Designing a nanobody against ribosomal protein eL14

An aspartate stands out on one strand of our target, a negative charge in a site rich in lysine and arginine. The target is eL14, a protein of the large ribosomal subunit, here from red algae (Rhodophyta).

Target sequence: MTFTRFVEAGRVALVSYGEHLNKLVVIVDILDQNRILVDSPSHGLKRKVINVKRIALTSIKVDDIARGAPVAEVKSKYTAAKVDETFAASGWGKKLAKREKRAALDDFGRFKVMVARMKKSKAINAELAKLKA

Starting nanobody: QVQLVESGGGLVQPGGSLRLSCAASGFTINDYFMGWYRQAPGKQRELVARFFRGSPNYYADSVKGRFTISGDNAKNTVYLQMNSLKPEDTAVYYCNAIAIDGDDDGDANEYWGQGTQVTVSS

Every structure here is predicted by computer, and every outcome is calculated from the modelled interface rather than measured. Residues are numbered sequentially along each chain, not by an antibody scheme. Mutations are always in the nanobody, and each mutant is compared with its parent, the best design so far.

1. In CDR2, Arg50 forms a salt bridge with that aspartate, target Asp29, and rests on target Leu31, while Tyr58 lies against target Arg67. In CDR3, Ile98 meets target Leu37. How would Arg50 to Thr, Tyr58 to Pro and Ile98 to Asn change the interaction? Prediction: They would weaken it greatly. No reliable binding pose emerges. Removing a charge pair and two packing side chains together probably costs too much, though we cannot divide the blame.

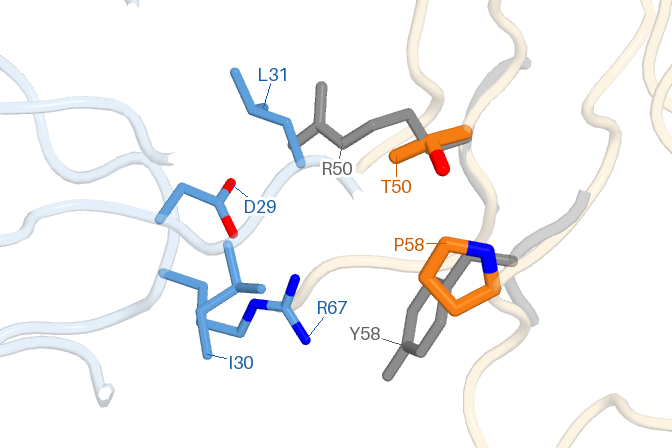
Arg50 to Thr and Tyr58 to Pro are laid onto the parent's pose near target Asp29 and Arg67, with old side chains gray, new ones orange and target residues blue. Dashes in these pictures mark polar contacts in a single prediction; the description keeps to bonds found in a majority of the models.

2. Phe33 in CDR1 touches target Leu31, Arg35 and Val49. Asp104 in CDR3 pairs with target Lys48 and hydrogen-bonds to target His20. Is Phe33 to His with Asp104 to Tyr worth synthesizing for tighter binding? Prediction: No, it probably binds far worse. The nanobody cannot be placed with confidence, perhaps because it gives up both a hydrophobic ring and a negative charge.

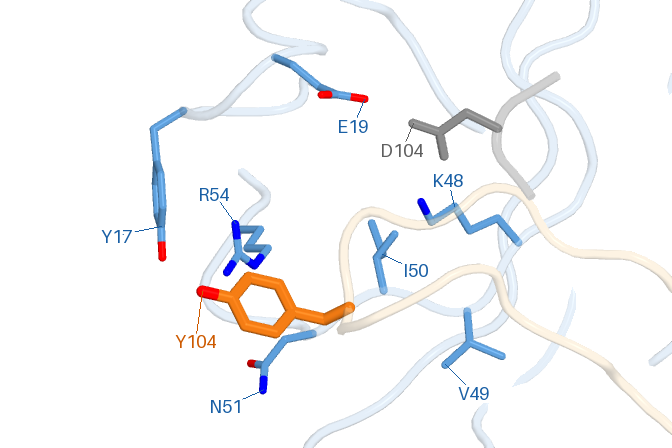
Asp104 to Tyr is laid onto the parent's pose near target Glu19 and Lys48.

3. Asn30 in CDR1 and Arg53 in CDR2 make no lasting target contact, and Asn109 in CDR3 only grazes target Arg47. What outcome follows Asn30 to Asp, Arg53 to Pro and Asn109 to Asp? Prediction: Severely impaired binding. The complex is uncertain, and the old contacts do not explain why. Proline may distort CDR2.

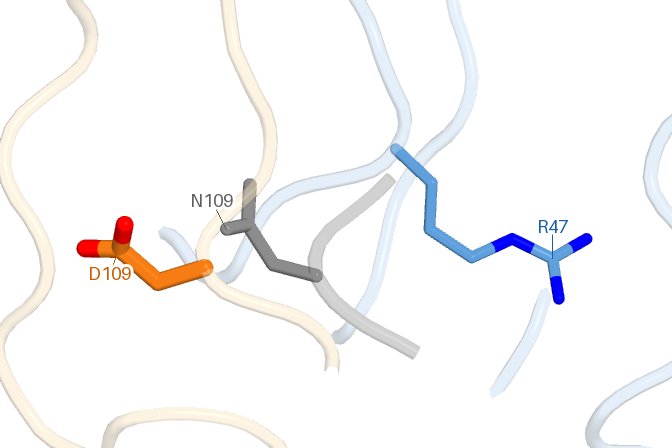
Asn109 to Asp is shown beside target Arg47.

4. Arg50 pairs with target Asp29, while Gly102 and Asp107 in CDR3 brush target Lys48 and Lys46, respectively. What would Arg50 to Tyr, Gly102 to Asp and Asp107 to Gln do to the interaction? Prediction: They would weaken it sharply. No dependable pose appears. Tyrosine offers bulk without positive charge, so the missing salt bridge is a plausible cause.

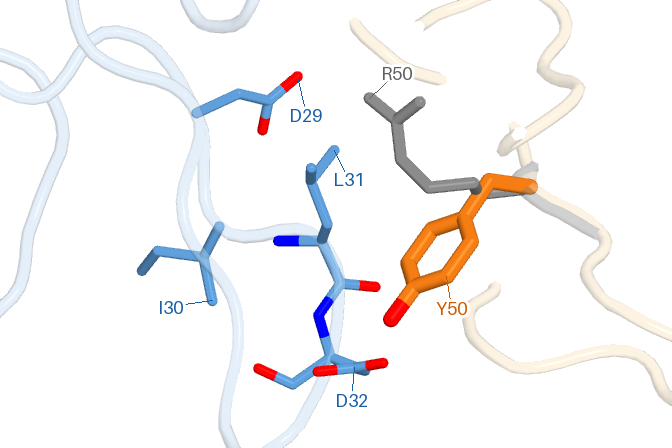
Arg50 to Tyr is laid onto the parent's pose near target Asp29 and Leu31.

5. Asp107 lightly touches target Lys46, and Glu110, also in CDR3, forms a salt bridge with target Arg47. Should we make Asp107 to Glu with Glu110 to Trp? Prediction: No, it probably binds much worse. The model settles on no clear arrangement, possibly because tryptophan cannot replace the charge that complements the arginine.

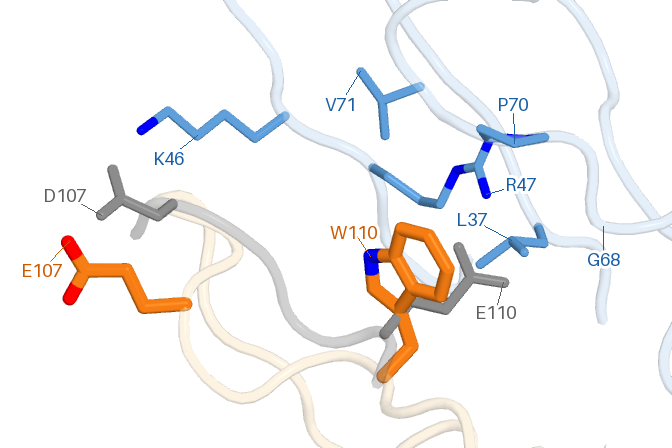
Glu110 to Trp and Asp107 to Glu appear with target Lys46 and Arg47.

6. Phe33 lies against target Leu31, Arg35 and Val49. Asp104 pairs with target Lys48 but sits near the like charge of target Glu19. How would you characterise Phe33 to Tyr with Asp104 to Glu? Prediction: Improved binding, and this mutant becomes the parent. Tyr33 stays on target Leu31 and hydrogen-bonds to target Asp32. Glu104 changes partners, bonding to target Asn51 and, through its own backbone, target Arg35. Arg50 also gains a hydrogen bond to the backbone of target Ile30. The added hydroxyl and the longer acid may both help.

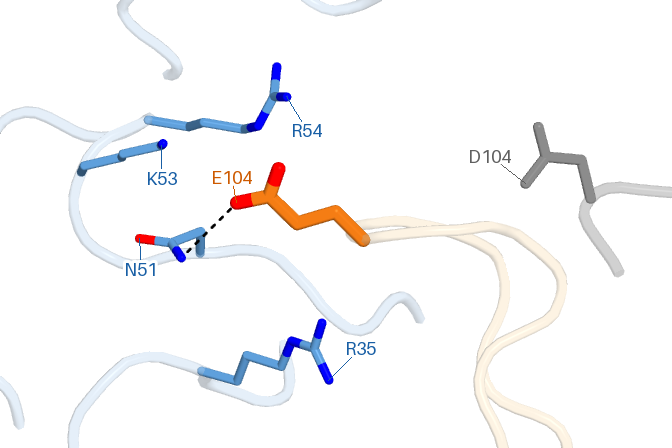
Asp104 to Glu appears near target Arg35 and Asn51, with the old binder laid onto the new pose.

7. Arg50 now engages target Asp29, Ile30 and Leu31, while Asp107 rests on target Lys46 and pairs with target Lys48. How would Arg50 to Val and Asp107 to Glu change the interaction? Prediction: They would weaken it greatly. There is no trustworthy pose. Short, nonpolar valine can make neither of arginine's polar contacts, which likely contributes.

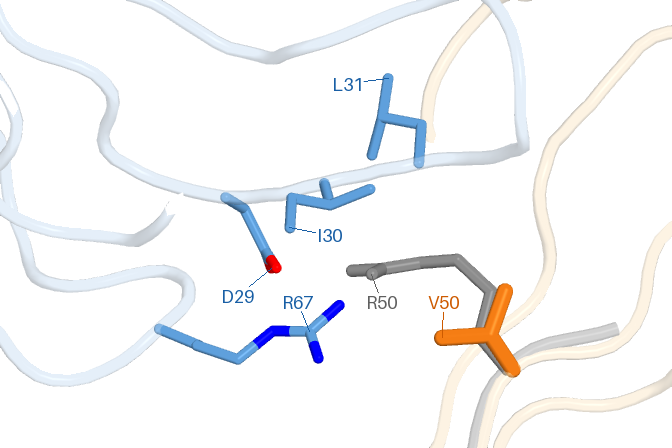
Arg50 to Val is laid onto the parent's pose near target Asp29 and Ile30.

8. Arg50 holds both target Asp29 and the backbone of target Ile30. Gly106 in CDR3 bonds backbone to backbone with target Val49. Is Arg50 to Lys with Gly106 to Ser worth making? Prediction: No, it probably binds worse. Ser106 keeps its backbone bond, and Lys50 keeps the salt bridge but loses the bond to target Ile30. Charge alone may be insufficient: arginine's broad tip can donate hydrogen bonds across a wider span.

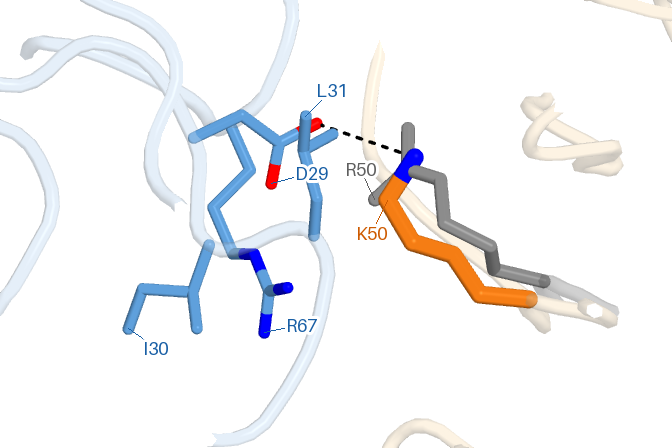
Arg50 to Lys is shown with target Asp29, Ile30 and Leu31.

9. Phe52 in CDR2 skims target Asp32. In CDR3, Ile100 contacts target Arg35 and Val49, and Asn109 grazes target Lys46. What outcome follows Phe52 to Lys, Ile100 to Val and Asn109 to Tyr? Prediction: Improved binding, so all three carry forward. Lys52 has no steady partner, Val100 retains only target Val49, and Tyr109 still just brushes target Lys46. These contacts do not explain the gain.

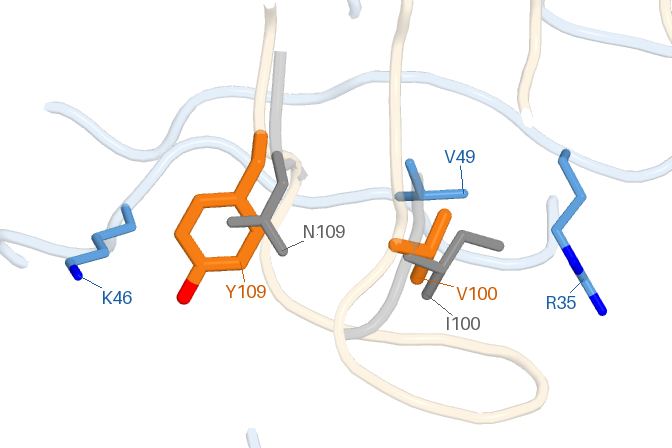
Ile100 to Val and Asn109 to Tyr appear with target Arg35, Lys46 and Val49.

10. Ile29 in CDR1 has no regular target contact. Asp105 in CDR3 forms salt bridges with target Arg35 and Arg54 and bonds to the backbone of target Asn51. What would Ile29 to Ser and Asp105 to Gln do to the interaction? Prediction: They would strengthen it, making this the new parent. Gln105 loses the salt bridges but keeps the backbone bond and nestles against target Ile50, Asn51 and Arg54. Target Arg35 now engages the nanobody's Asp31 and Tyr33, an exchange of partners that may repay the lost charge.

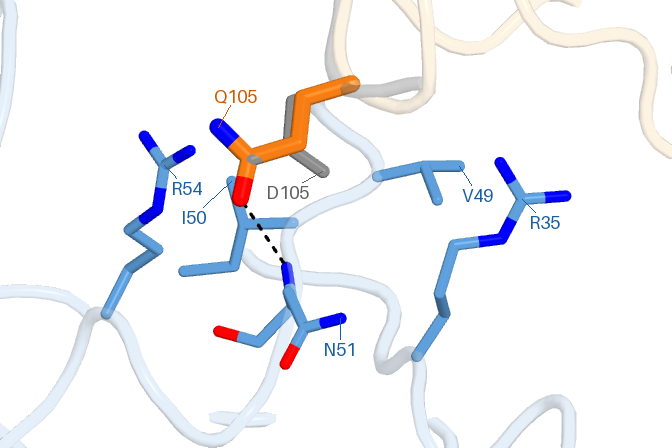
Asp105 to Gln is shown among target Arg35, Ile50, Asn51 and Arg54.

11. Asp31 in CDR1 pairs with target Arg35. Ala108 in CDR3 uses its backbone to hydrogen-bond with target Lys46 and Arg47. Is Asp31 to Glu with Ala108 to Gln worth synthesizing? Prediction: No, it probably binds far worse. Neither new residue holds a steady contact, and Val100 leaves target Val49. Despite new contacts elsewhere, the longer side chains seem to spoil a close fit.

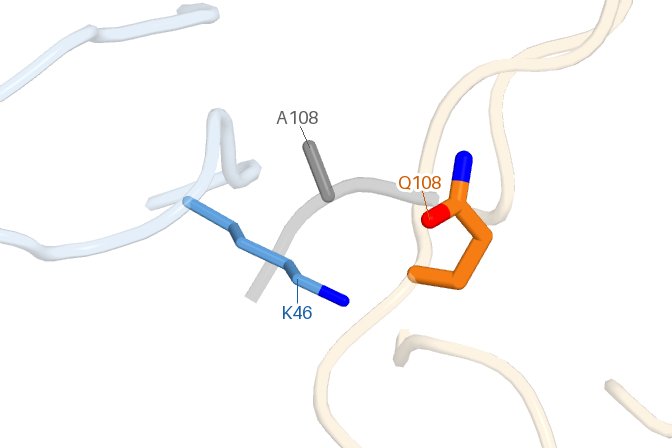
Ala108 to Gln appears near target Lys46, with the old binder laid onto the new pose.

12. The backbone of Glu104 bonds to target Arg35, and Asp107 pairs with target Lys48. How would you characterise Glu104 to Gln with Asp107 to Trp? Prediction: Impaired binding. Gln104 disengages, while Trp107 rests on target Lys46 without the salt bridge. Removing two acids probably reduces attraction to this basic surface.

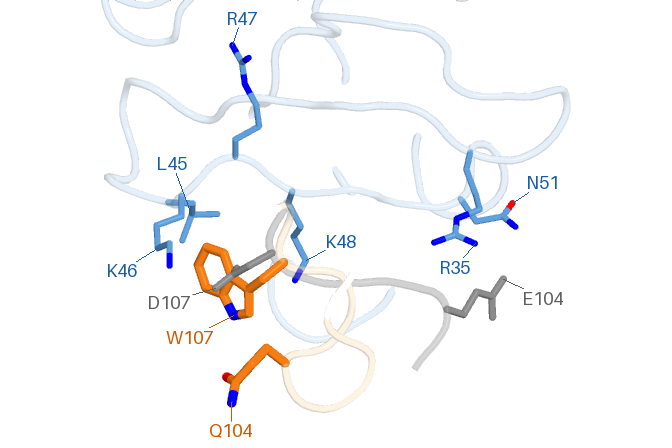
Asp107 to Trp and Glu104 to Gln appear with target Arg35, Lys46 and Lys48.

13. Tyr58 lies against target Arg67 and hydrogen-bonds to it, while Ala108 fits against target Arg47 and Lys48. How would Tyr58 to Arg and Ala108 to Leu change the interaction? Prediction: They would weaken it greatly. Arg58 leaves target Arg67, perhaps repelled. Leu108 adds packing with target Leu37 and Val49 but loses alanine's backbone hydrogen bonds, apparently a poor trade.

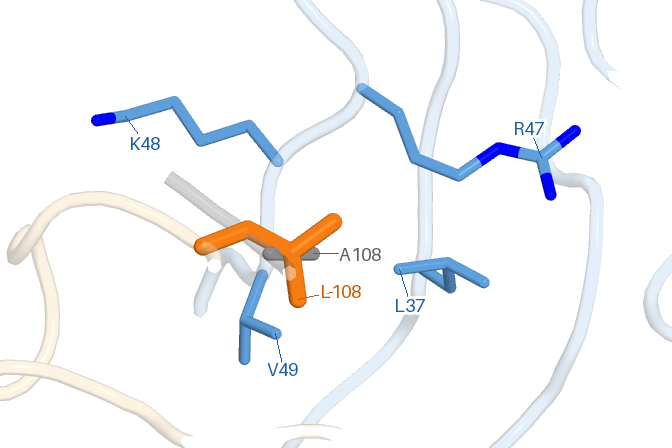
Ala108 to Leu is shown with target Leu37, Arg47, Lys48 and Val49.

14. Arg50 pairs with target Asp29 but lies near positive target Arg67, and Lys52 now sits near positive target Arg35. Should we make Arg50 to Gln with Lys52 to Gln? Prediction: No, it probably binds much worse. No convincing complex forms in the model. Any relief from repulsion seems outweighed by losing the salt bridge.

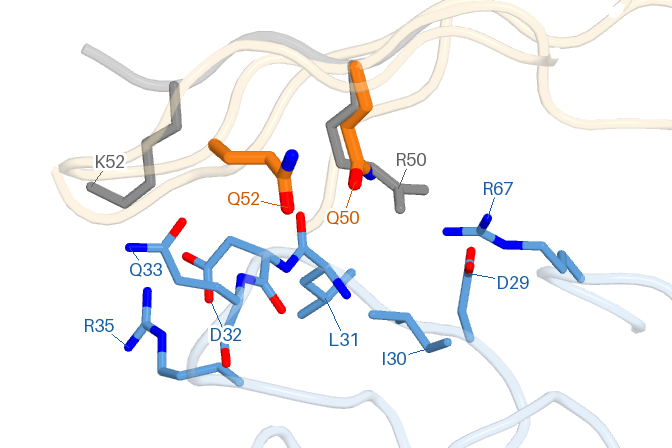
Arg50 to Gln and Lys52 to Gln are laid onto the parent's pose near target Asp29, Arg35 and Arg67.

15. Val100 touches target Val49, whose backbone bonds to that of Gly106. What outcome follows Val100 to Ile and Gly106 to Tyr? Prediction: Severely impaired binding. Both add packing and the backbone bond survives, but Tyr58, Glu104 and Gln105 lose hydrogen bonds to the target. Earlier parents carry Ile100, so we might suspect that tyrosine reshapes the loop, though this mutant does not isolate it.

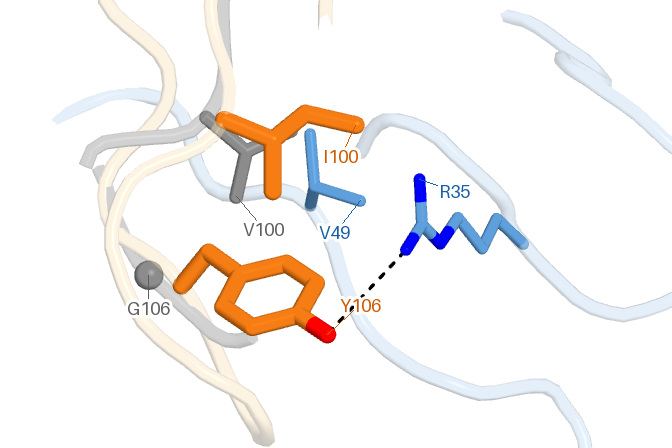
Gly106 to Tyr and Val100 to Ile appear with target Arg35 and Val49.

16. Arg50 and Asp107 form salt bridges with target Asp29 and Lys48, respectively. What would Arg50 to Asn and Asp107 to Tyr do to the interaction? Prediction: They would weaken it sharply. Asn50 bonds to target Arg67, and Tyr107 lies on target Lys46 and Lys48. The pose shifts, with Tyr33 moving from target Asp32 to Asp29, suggesting that the lost charge pairs help align the nanobody.

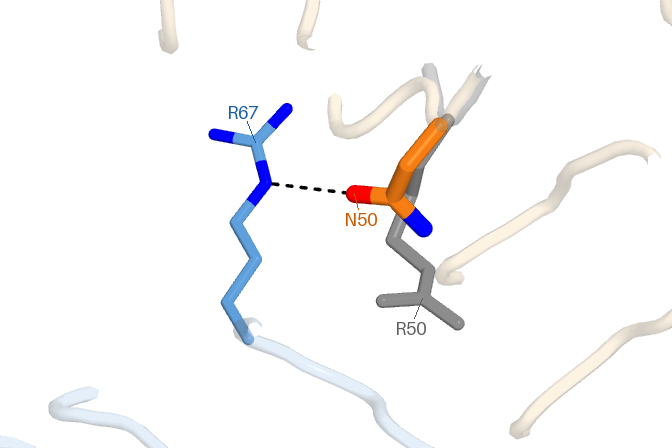
Arg50 to Asn appears near target Arg67, with the old binder laid onto the new pose.

17. Arg50 still holds target Asp29 and Ile30, and Asp107 still pairs with target Lys48. Is Arg50 to Val with Asp107 to Glu worth making on the present parent? Prediction: No, it probably binds far worse. As in mutant 7, no reliable pose emerges, so the mutations adopted since apparently cannot compensate.

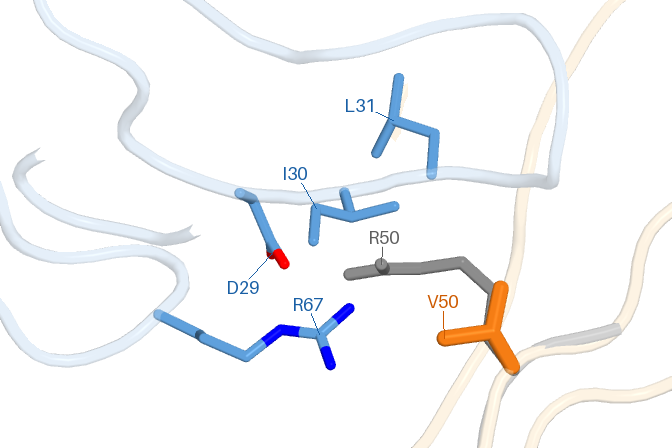
Arg50 to Val is laid onto the parent's pose near target Asp29, Leu31 and Arg67.

18. Gly106 and Ala108 make backbone hydrogen bonds along the target stretch from Lys46 to Val49. How would you characterise Gly106 to Tyr with Ala108 to Val? Prediction: Severely impaired binding. Tyr106 keeps its bond, but Val108 trades its own for packing, and Gln105 loses its bond to target Asn51. Added bulk likely keeps CDR3 from lying flush against the target.

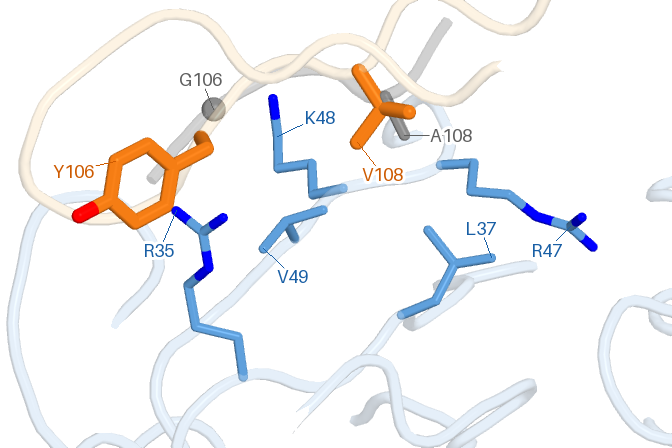
Ala108 to Val and Gly106 to Tyr appear with target Leu37, Arg47 and Val49.

The best design is mutant 10, predicted to bind far better than the start, with a confidently modelled interface. It carries Ile29 to Ser, Phe33 to Tyr, Phe52 to Lys, Ile100 to Val, Asp104 to Glu, Asp105 to Gln and Asn109 to Tyr.

Final sequence: QVQLVESGGGLVQPGGSLRLSCAASGFTSNDYYMGWYRQAPGKQRELVARFKRGSPNYYADSVKGRFTISGDNAKNTVYLQMNSLKPEDTAVYYCNAIAVDGDEQGDAYEYWGQGTQVTVSS

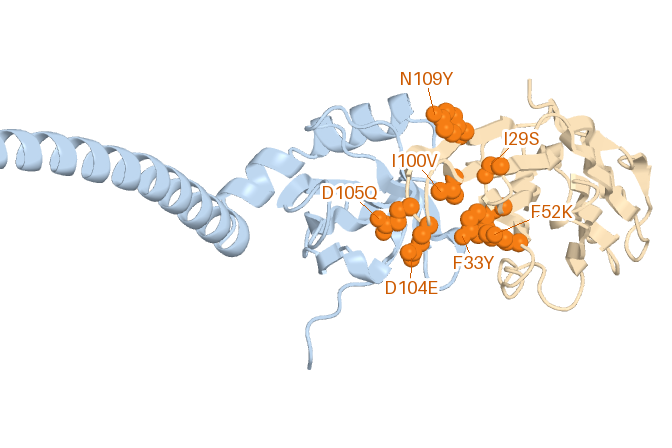
The whole final complex shows the target in pale blue and the nanobody in pale orange, with side chains that differ from the start as orange spheres.

So what does this target want? Because the mutations come in groups, each preference is an inference. The predictions favor arginine at nanobody position 50, reaching both target Asp29 and the backbone of target Ile30. Every mutant replacing it fares worse, the one with lysine least so. Around it, they favor tyrosines at 33 and 58, which both pack and hydrogen-bond, and a short acid at 31 for target Arg35.

In CDR3, they favor modest hydrophobic side chains at 98 and 100 against target Leu37 and Val49, glutamate at 104, glutamine at 105, and acids at 107 and 110 for target Lys48 and Arg47. Positions 106 and 108 do best small, where the two backbones meet. For tighter predicted binding, avoid bulk there, avoid replacing those acids with aromatic rings, and avoid buying extra packing at the cost of backbone hydrogen bonds.